Sequence changes in a minibinder against peroxisomal trans-2-enoyl-CoA reductase

The binder covers an exposed strand on this bacterial target, annotated as peroxisomal trans-2-enoyl-CoA reductase, along with the helices on either side. The surface is largely hydrophobic, with charged and polar residues around its rim. All structures and binding outcomes here are computational estimates, and none has been measured.

Target sequence: MGLVRSAALEFATDGIRVNGIAPGVIRSAQTLDPVNSLGEEGLATFAQTVPLGRVGNPEDIADVAAFLVSDKARYLTGQVIAVDGGTTISL

Starting binder, 78 residues: PPEFEEAGLIIIVQKKGEPKAILFIESPKKLFEEVLRLILEKFKEQGIDIEEAIGYAYGNPPEDAEKIIKEILEEARR

Each step makes one or more replacements in the parent sequence, the best design so far. They carry forward only if the prediction improves.

Step 1 is I48F, at a binder loop residue that grazes target Ser70. The variant's predicted affinity probably stays level with the parent sequence. Phe48 rests against target Val69, but binder Lys15 loses its salt bridge to target Asp71. Gains and losses may cancel, and Ile48 stays.

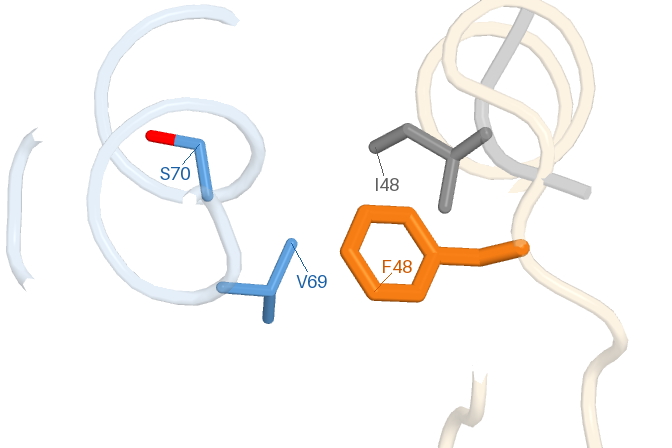
I48F near target Val69 and Ser70, with the old side chain in gray, the new one in orange and target residues in blue. Only one of the repeated predictions is pictured each time, with dashes for its possible hydrogen bonds; the discussion ignores those that don't recur across predictions.

Step 2 combines I25K and F43Y. Binder Ile25, in the second strand, touches target Ile21 and Pro23; binder Phe43, in the first helix, covers target Ala66 and Val69. Once these are made, the binder is expected to grip far more loosely than the parent sequence. Tyr43 keeps its partners and hydrogen-bonds to the backbone of target Ala65, but Lys25 finds no lasting contact and the binder shifts. A charge on a hydrophobic patch is a plausible cause.

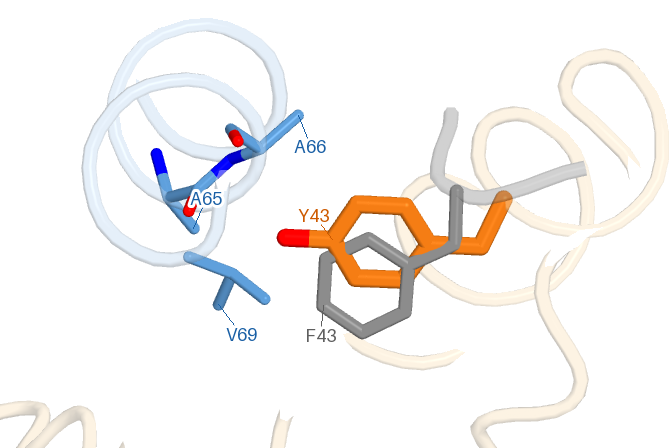
F43Y beside target Ala65, Ala66 and Val69.

Step 3 makes L23F, L38I and L73F. Binder Leu23 sits among target Gly20, Ile21, Ala65, Leu68 and Val69, while binder Leu38 meets target Pro58 and Glu59, and binder Leu73 meets target Phe11. Predicted call: far worse. The binder cannot be placed reliably, so there are no new contacts to read. A ring may overfill the site at position 23, though the replacements cannot be separated.

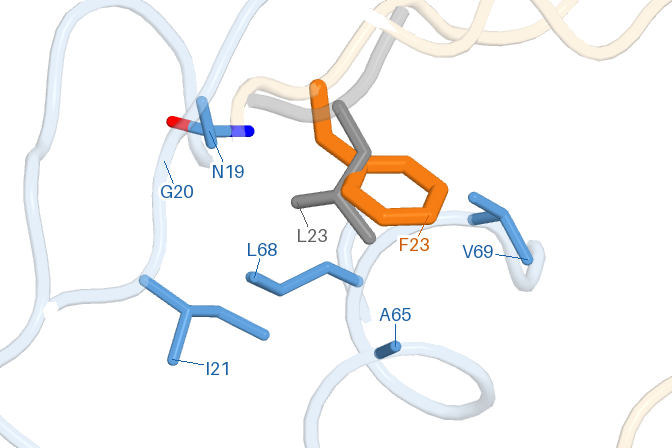
L23F with target Gly20, Ile21, Ala65, Leu68 and Val69.

Step 4 makes P28I, L31F and I39T. In the binder, Pro28 has no stable partner, Leu31 touches target Ile26, and Ile39 lies over target Ala62 and Ala65. The variant's computed affinity probably sinks far below the parent sequence. Ile28 stays free, Phe31 still reaches target Ile26, Thr39 keeps only target Ala62, and the binder moves. Either bulk at 31 or a hydroxyl facing the alanines could contribute.

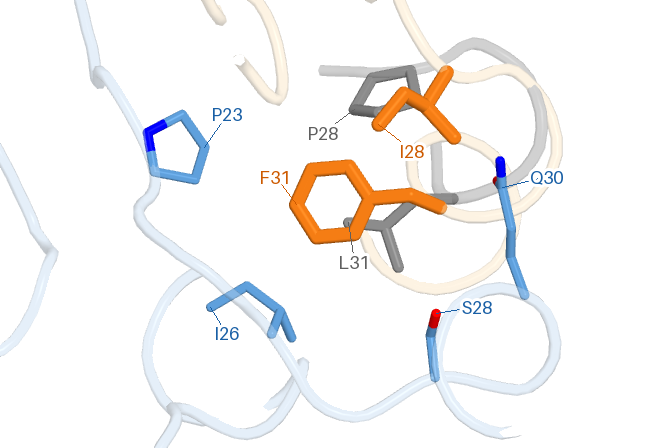
L31F and P28I near target Pro23, Ile26, Ser28 and Gln30.

Step 5 pairs P19Q with I69L. Binder Pro19 touches target Gly15 from a loop, and binder Ile69 touches target Leu3 from the second helix. With both made, the binder is predicted to hold more loosely than the parent sequence. Gln19 keeps its contact, whereas Leu69 leaves target Leu3 and only brushes target Ala7. Altered helix packing or the loss of proline's stiffness may be responsible.

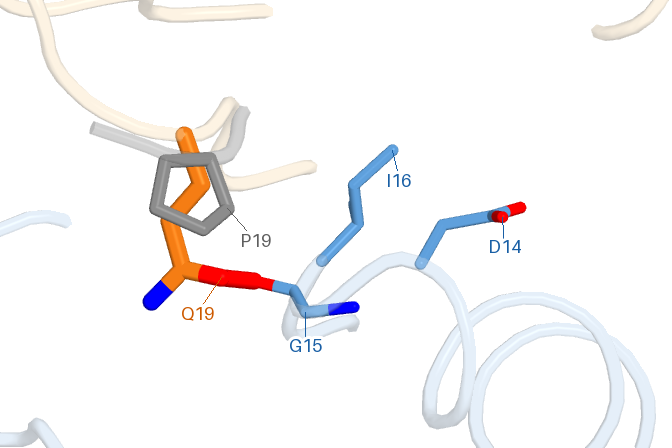
P19Q beside target Asp14, Gly15 and Ile16.

Step 6 makes L23V and I39A. Binder Leu23 fills the groove between the target's strand and the helix bearing target Leu68, and binder Ile39 covers target Ala62 and Ala65. Computed call: no real difference, so the parent sequence stands. Val23 retains target Ile21 and Leu68, and Ala39 retains target Ala62. These smaller nonpolar residues apparently preserve enough packing to seat the binder.

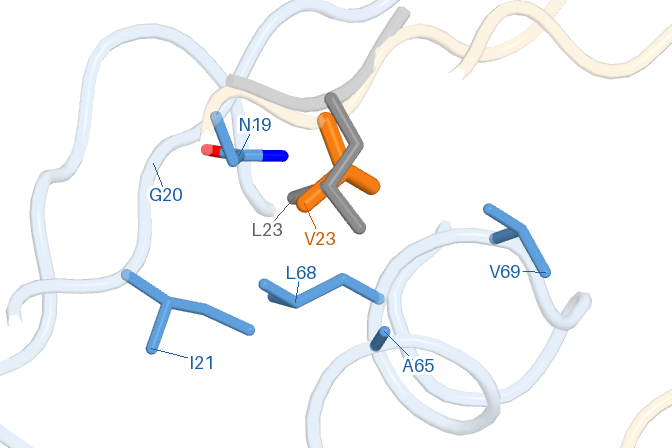
L23V with target Gly20, Ile21, Ala65, Leu68 and Val69.

Step 7 combines L23Y, at the same groove residue, with K30E, at a binder loop residue touching target Gln30. The variant's modelled affinity probably falls below the parent sequence. Glu30 touches target Ala29 and Gln30, but Tyr23 disengages. The binder repositions so that its Ile10 and Ile12 pair with the target strand. The groove probably has no room for a large, polar-tipped ring.

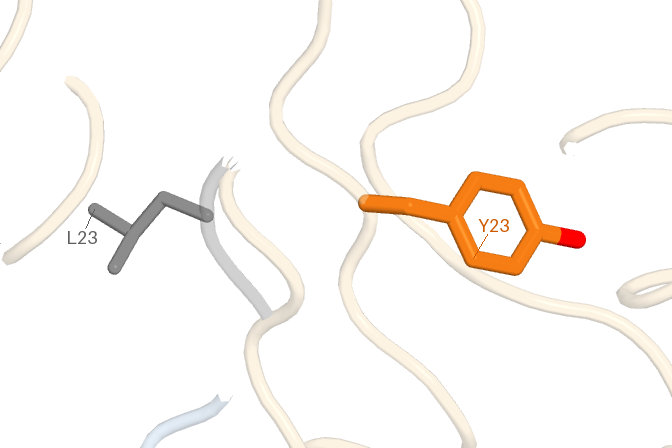
L23Y, with the old binder overlaid on the new placement and no target residue near enough to draw.

Step 8 is I69T alone, changing the binder residue that touches target Leu3. Once it is made, the expected grip is looser than that of the parent sequence. Thr69 has no persistent target contact, and the other contacts are unchanged. Threonine keeps isoleucine's branching but is probably too short and polar to stand in for it.

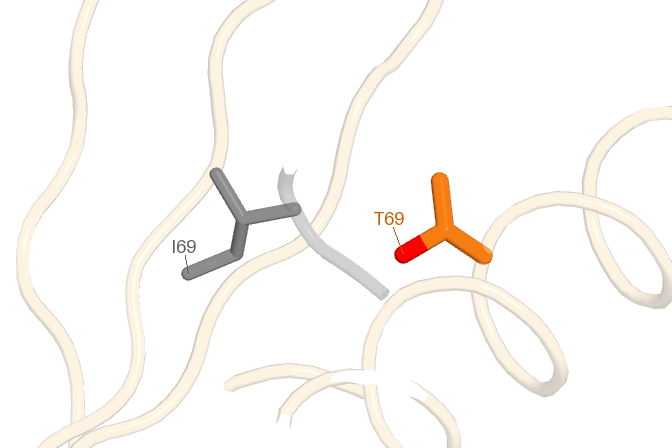
I69T, with the old binder overlaid and no target residue within drawing range.

Step 9 makes V13P, K20M and E26P. In the binder, Val13 touches target Val69, Lys20 touches target Ile16, and Glu26 touches target Met1 while bonding to the backbone of target Ile21. Predicted call: far worse. Met20 turns to target Val69, Pro13 loses contact, and Pro26 only grazes target Pro23. Proline lacks an amide hydrogen and restricts the backbone, so it plausibly disrupts pairing in or next to a strand.

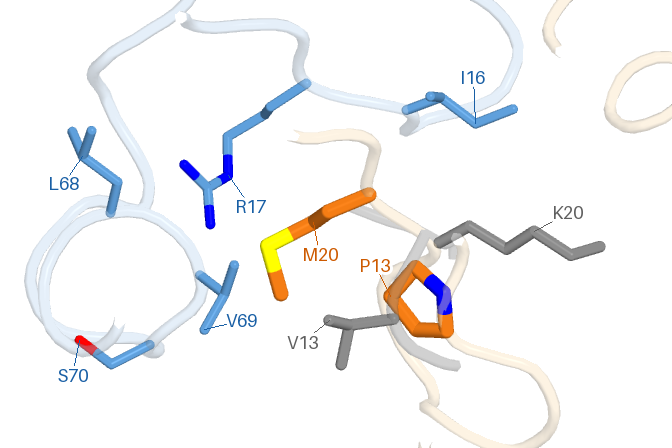
K20M and V13P near target Ile16, Arg17, Leu68, Val69 and Ser70.

Step 10 makes I22Q, E26V and L38Y. Binder Ile22 nestles against target Phe11, Ile16 and Val18 and, like binder Glu26, bonds to the target strand's backbone; binder Leu38 covers target Pro58 and Glu59. The variant's predicted affinity probably drops below the parent sequence. Tyr38 keeps its partners, but Gln22 and Val26 detach as the binder shifts. A polar amide at 22 likely suits that hydrophobic patch poorly.

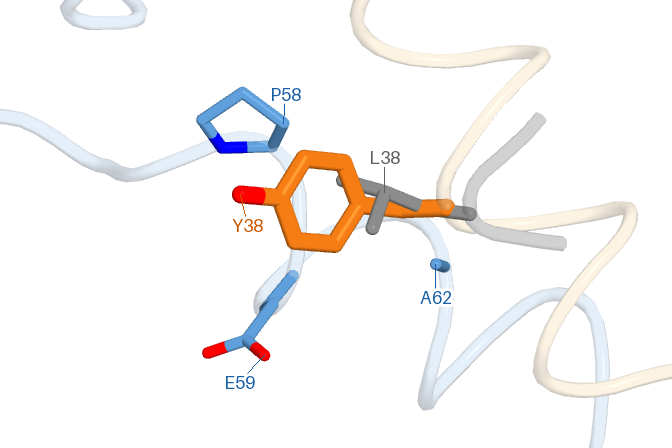
L38Y beside target Pro58, Glu59 and Ala62.

Step 11 is L23A, at the binder leucine lodged between target Ile21, Ala65 and Leu68. With this replacement, the binder is modelled to grip more loosely than the parent sequence. Ala23 makes no lasting contact, and binder Ile10 and Ile12 again take over the strand pairing. Given the valine and aromatic variants, the groove seems to need a medium-sized aliphatic residue.

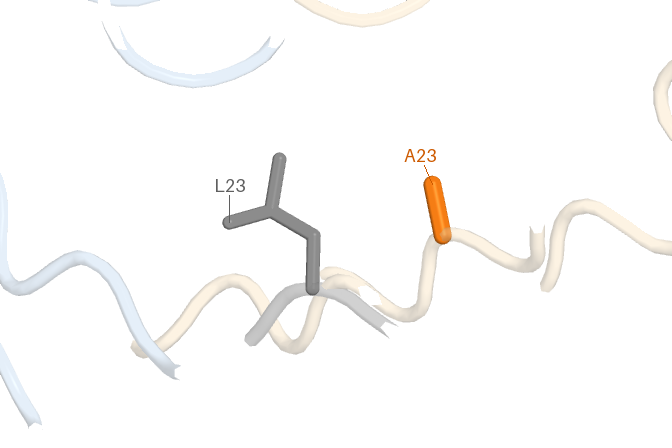
L23A, with the old binder overlaid and no target residue close enough to show.

Step 12 pairs I22Y with L31N. Binder Ile22 touches target Phe11, Ile16 and Val18, and binder Leu31 touches target Ile26. Computed call: far worse. The binder is displaced, with Tyr22 out of contact and Asn31 lying against target Gln30 and making a backbone hydrogen bond to it. Tyrosine may be too bulky for its site, though neither replacement is isolated.

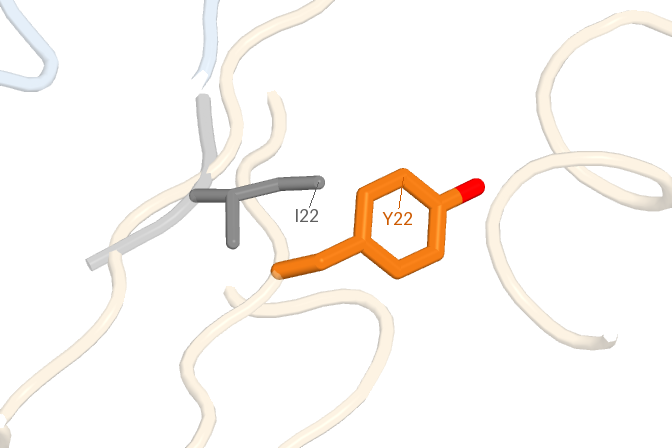
I22Y, with the old binder overlaid and no target residue near enough to appear.

Step 13 makes F24N, I25E and L73V. In the binder, Phe24 covers target Leu3, Val4 and Val18, Ile25 meets target Ile21 and Pro23, and Leu73 meets target Phe11. The variant's expected affinity probably sinks below the parent sequence. The binder moves, leaving Asn24 detached and Glu25 just brushing target Leu3, while Val73 touches target Phe11 and Ile16. Making the strand polar probably removes the packing that keeps it aligned.

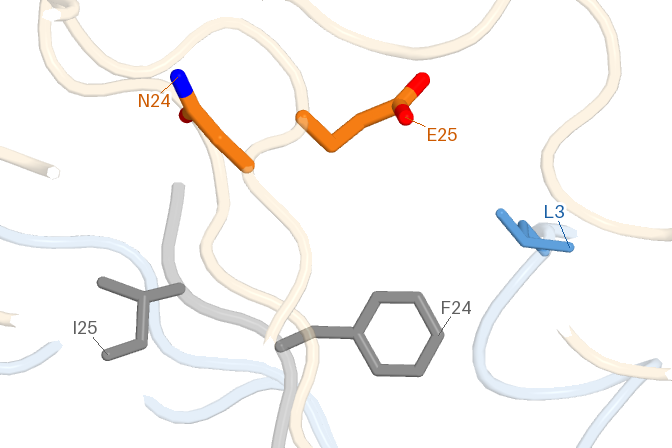
F24N and I25E near target Leu3, with the old binder overlaid.

Step 14 is G55V, in the binder's third strand, where glycine has no regular target contact. Once it is made, the binder is predicted to grip more tightly than the parent sequence, and Val55 carries forward. Valine does not engage the target either. Elsewhere, binder Lys20 gains a backbone bond with target Arg17 and binder Glu34 reaches target Ser28 and Ala29, while the salt bridge to target Asp71 disappears. The effect looks indirect: valine favors strand geometry and may steady the binder's sheet.

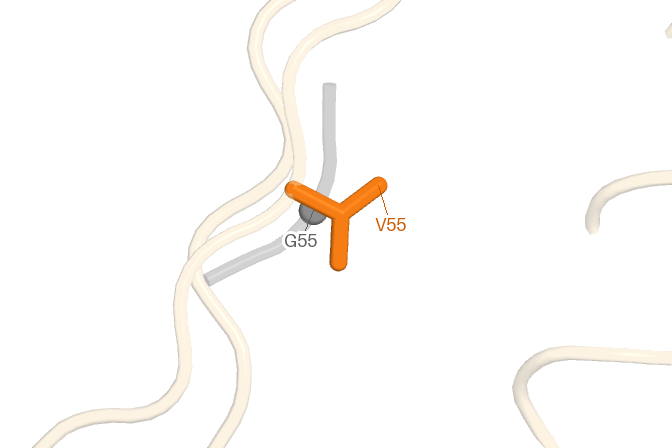
G55V, with no target residue close enough to draw.

Step 15 makes K20R, I22V and E26M. All three binder residues bond to the target strand's backbone; Ile22 also touches target Phe11, Ile16 and Val18, and Glu26 now touches target Ala22. Predicted call: far worse. The backbone bonds survive, but Val22 packs only against target Val18, and Met26 leaves target Ala22. Thinner packing at 22 is a likely contributor, suggesting that strand pairing alone is insufficient.

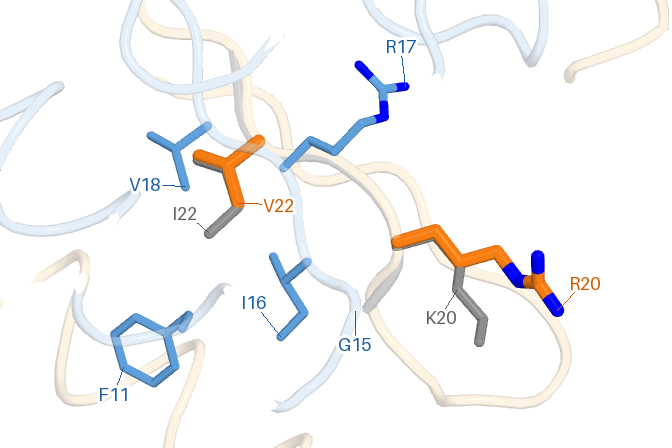
I22V and K20R beside target Phe11, Gly15, Ile16, Arg17 and Val18.

Step 16 repeats I48F in the binder carrying Val55, where Ile48 lightly touches target Val69. The variant's computed affinity probably falls below the parent sequence. Phe48 settles on that valine, but binder Lys20 loses its bond with target Arg17 and binder Ile22 leaves target Phe11. The ring may gain local packing at the strand's expense, and a replacement that is neutral in one background need not be so in another.

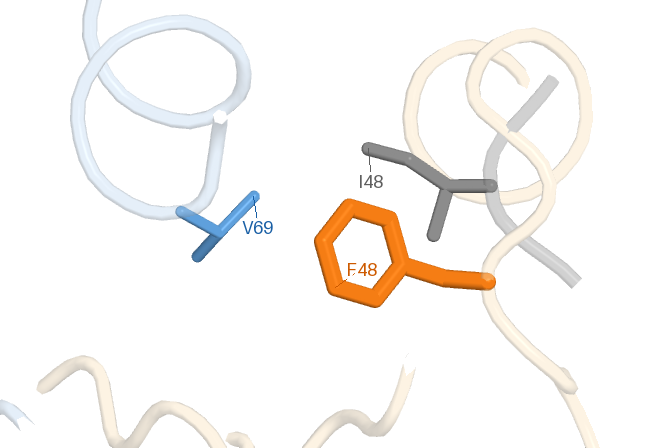
I48F beside target Val69.

Step 17 combines A21D and P28I. Binder Ala21 touches target Val69 from the second strand, and binder Pro28 skims target Gln30. With both made, the binder is expected to hold more tightly than the parent sequence, and both are kept. Asp21 stays against target Val69 and forms a salt bridge with target Arg17, while Ile28 has no stable partner. The charge pair is the likelier explanation, although an effect of Ile28 on its loop is not excluded.

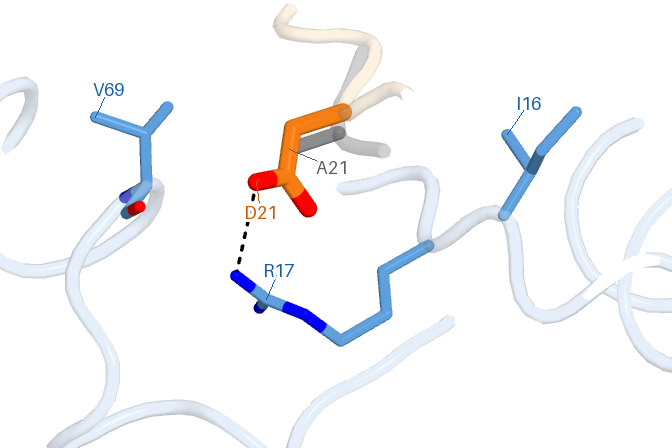
A21D with target Ile16, Arg17 and Val69.

Step 18 makes P1S, K16P and L31D, all in binder loops. Pro1 and Lys16 have no consistent target contact, and Leu31 touches target Ile26. Computed call: better, making this the parent sequence. Ser1 and Pro16 remain free. Asp31 lies against target Ser28 and Gln30, with a hydrogen bond to the serine and a backbone hydrogen bond to the glutamine. A short carboxylate seems to suit this polar rim, though the other replacements may share the credit.

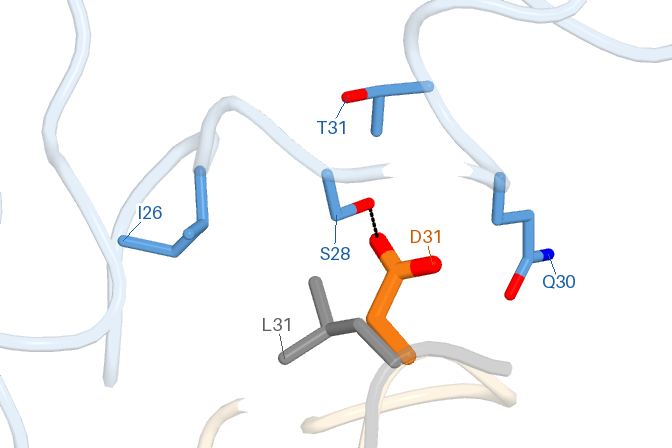
L31D near target Ile26, Ser28, Gln30 and Thr31.

Step 19 pairs F24V with I48A. Binder Phe24 spans target Leu3, Val4 and Val18, and binder Ile48 now rests on target Val69. The variant's predicted affinity probably sinks far below the parent sequence. Val24 keeps its backbone bonds but packs only against target Val4, and Ala48 loses contact. Both truncations probably leave hydrophobic surface uncovered.

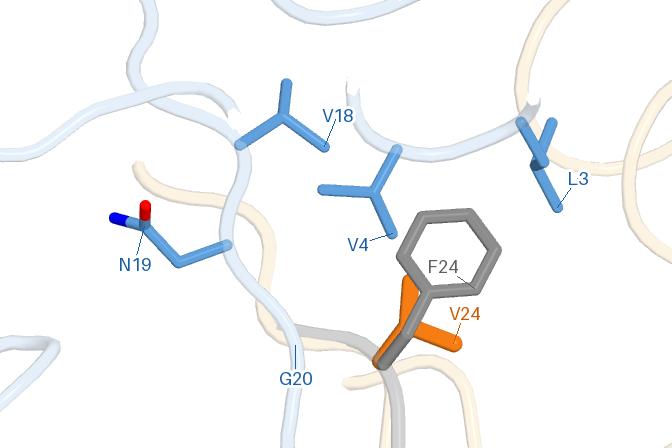
F24V with target Leu3, Val4, Val18, Asn19 and Gly20.

The best design overall comes from step 18 and carries P1S, K16P, A21D, P28I, L31D and G55V. It is predicted to bind far better than the start, with a confidently modelled interface.

Final sequence: SPEFEEAGLIIIVQKPGEPKDILFIESIKKDFEEVLRLILEKFKEQGIDIEEAIVYAYGNPPEDAEKIIKEILEEARR

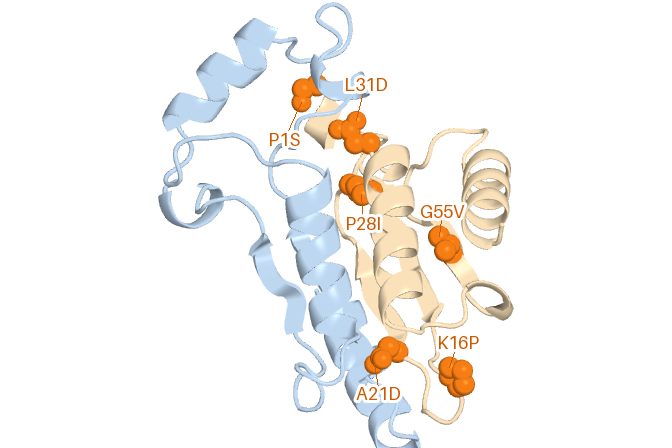
The final complex, with the target in pale blue, the binder in pale orange and side chains that differ from the start as orange spheres.

The predictions favor a binder strand that pairs with the backbone of target Arg17, Asn19 and Ile21 and carries well-fitted hydrophobic side chains. On the binder, that means isoleucine at 22, leucine or possibly valine at 23, phenylalanine at 24 and isoleucine at 25. Binder Val35, Leu38, Ile39 and Phe43 cover the target helix from Pro58 to Val69, with binder Ile48 alongside and binder Lys42 pairing with target Glu59 and Asp63.

At the rim, the favored designs have aspartate at binder position 21, facing target Arg17, and at 31, facing target Ser28, though each arrives with other replacements. Single replacements support valine over glycine at binder position 55 and isoleucine over threonine at 69. The predictions disfavor variants with polar residues across binder positions 22 to 25, a ring or alanine at 23, smaller side chains at 22 or 24, or prolines at 13 and 26, and they show no benefit from phenylalanine at 48.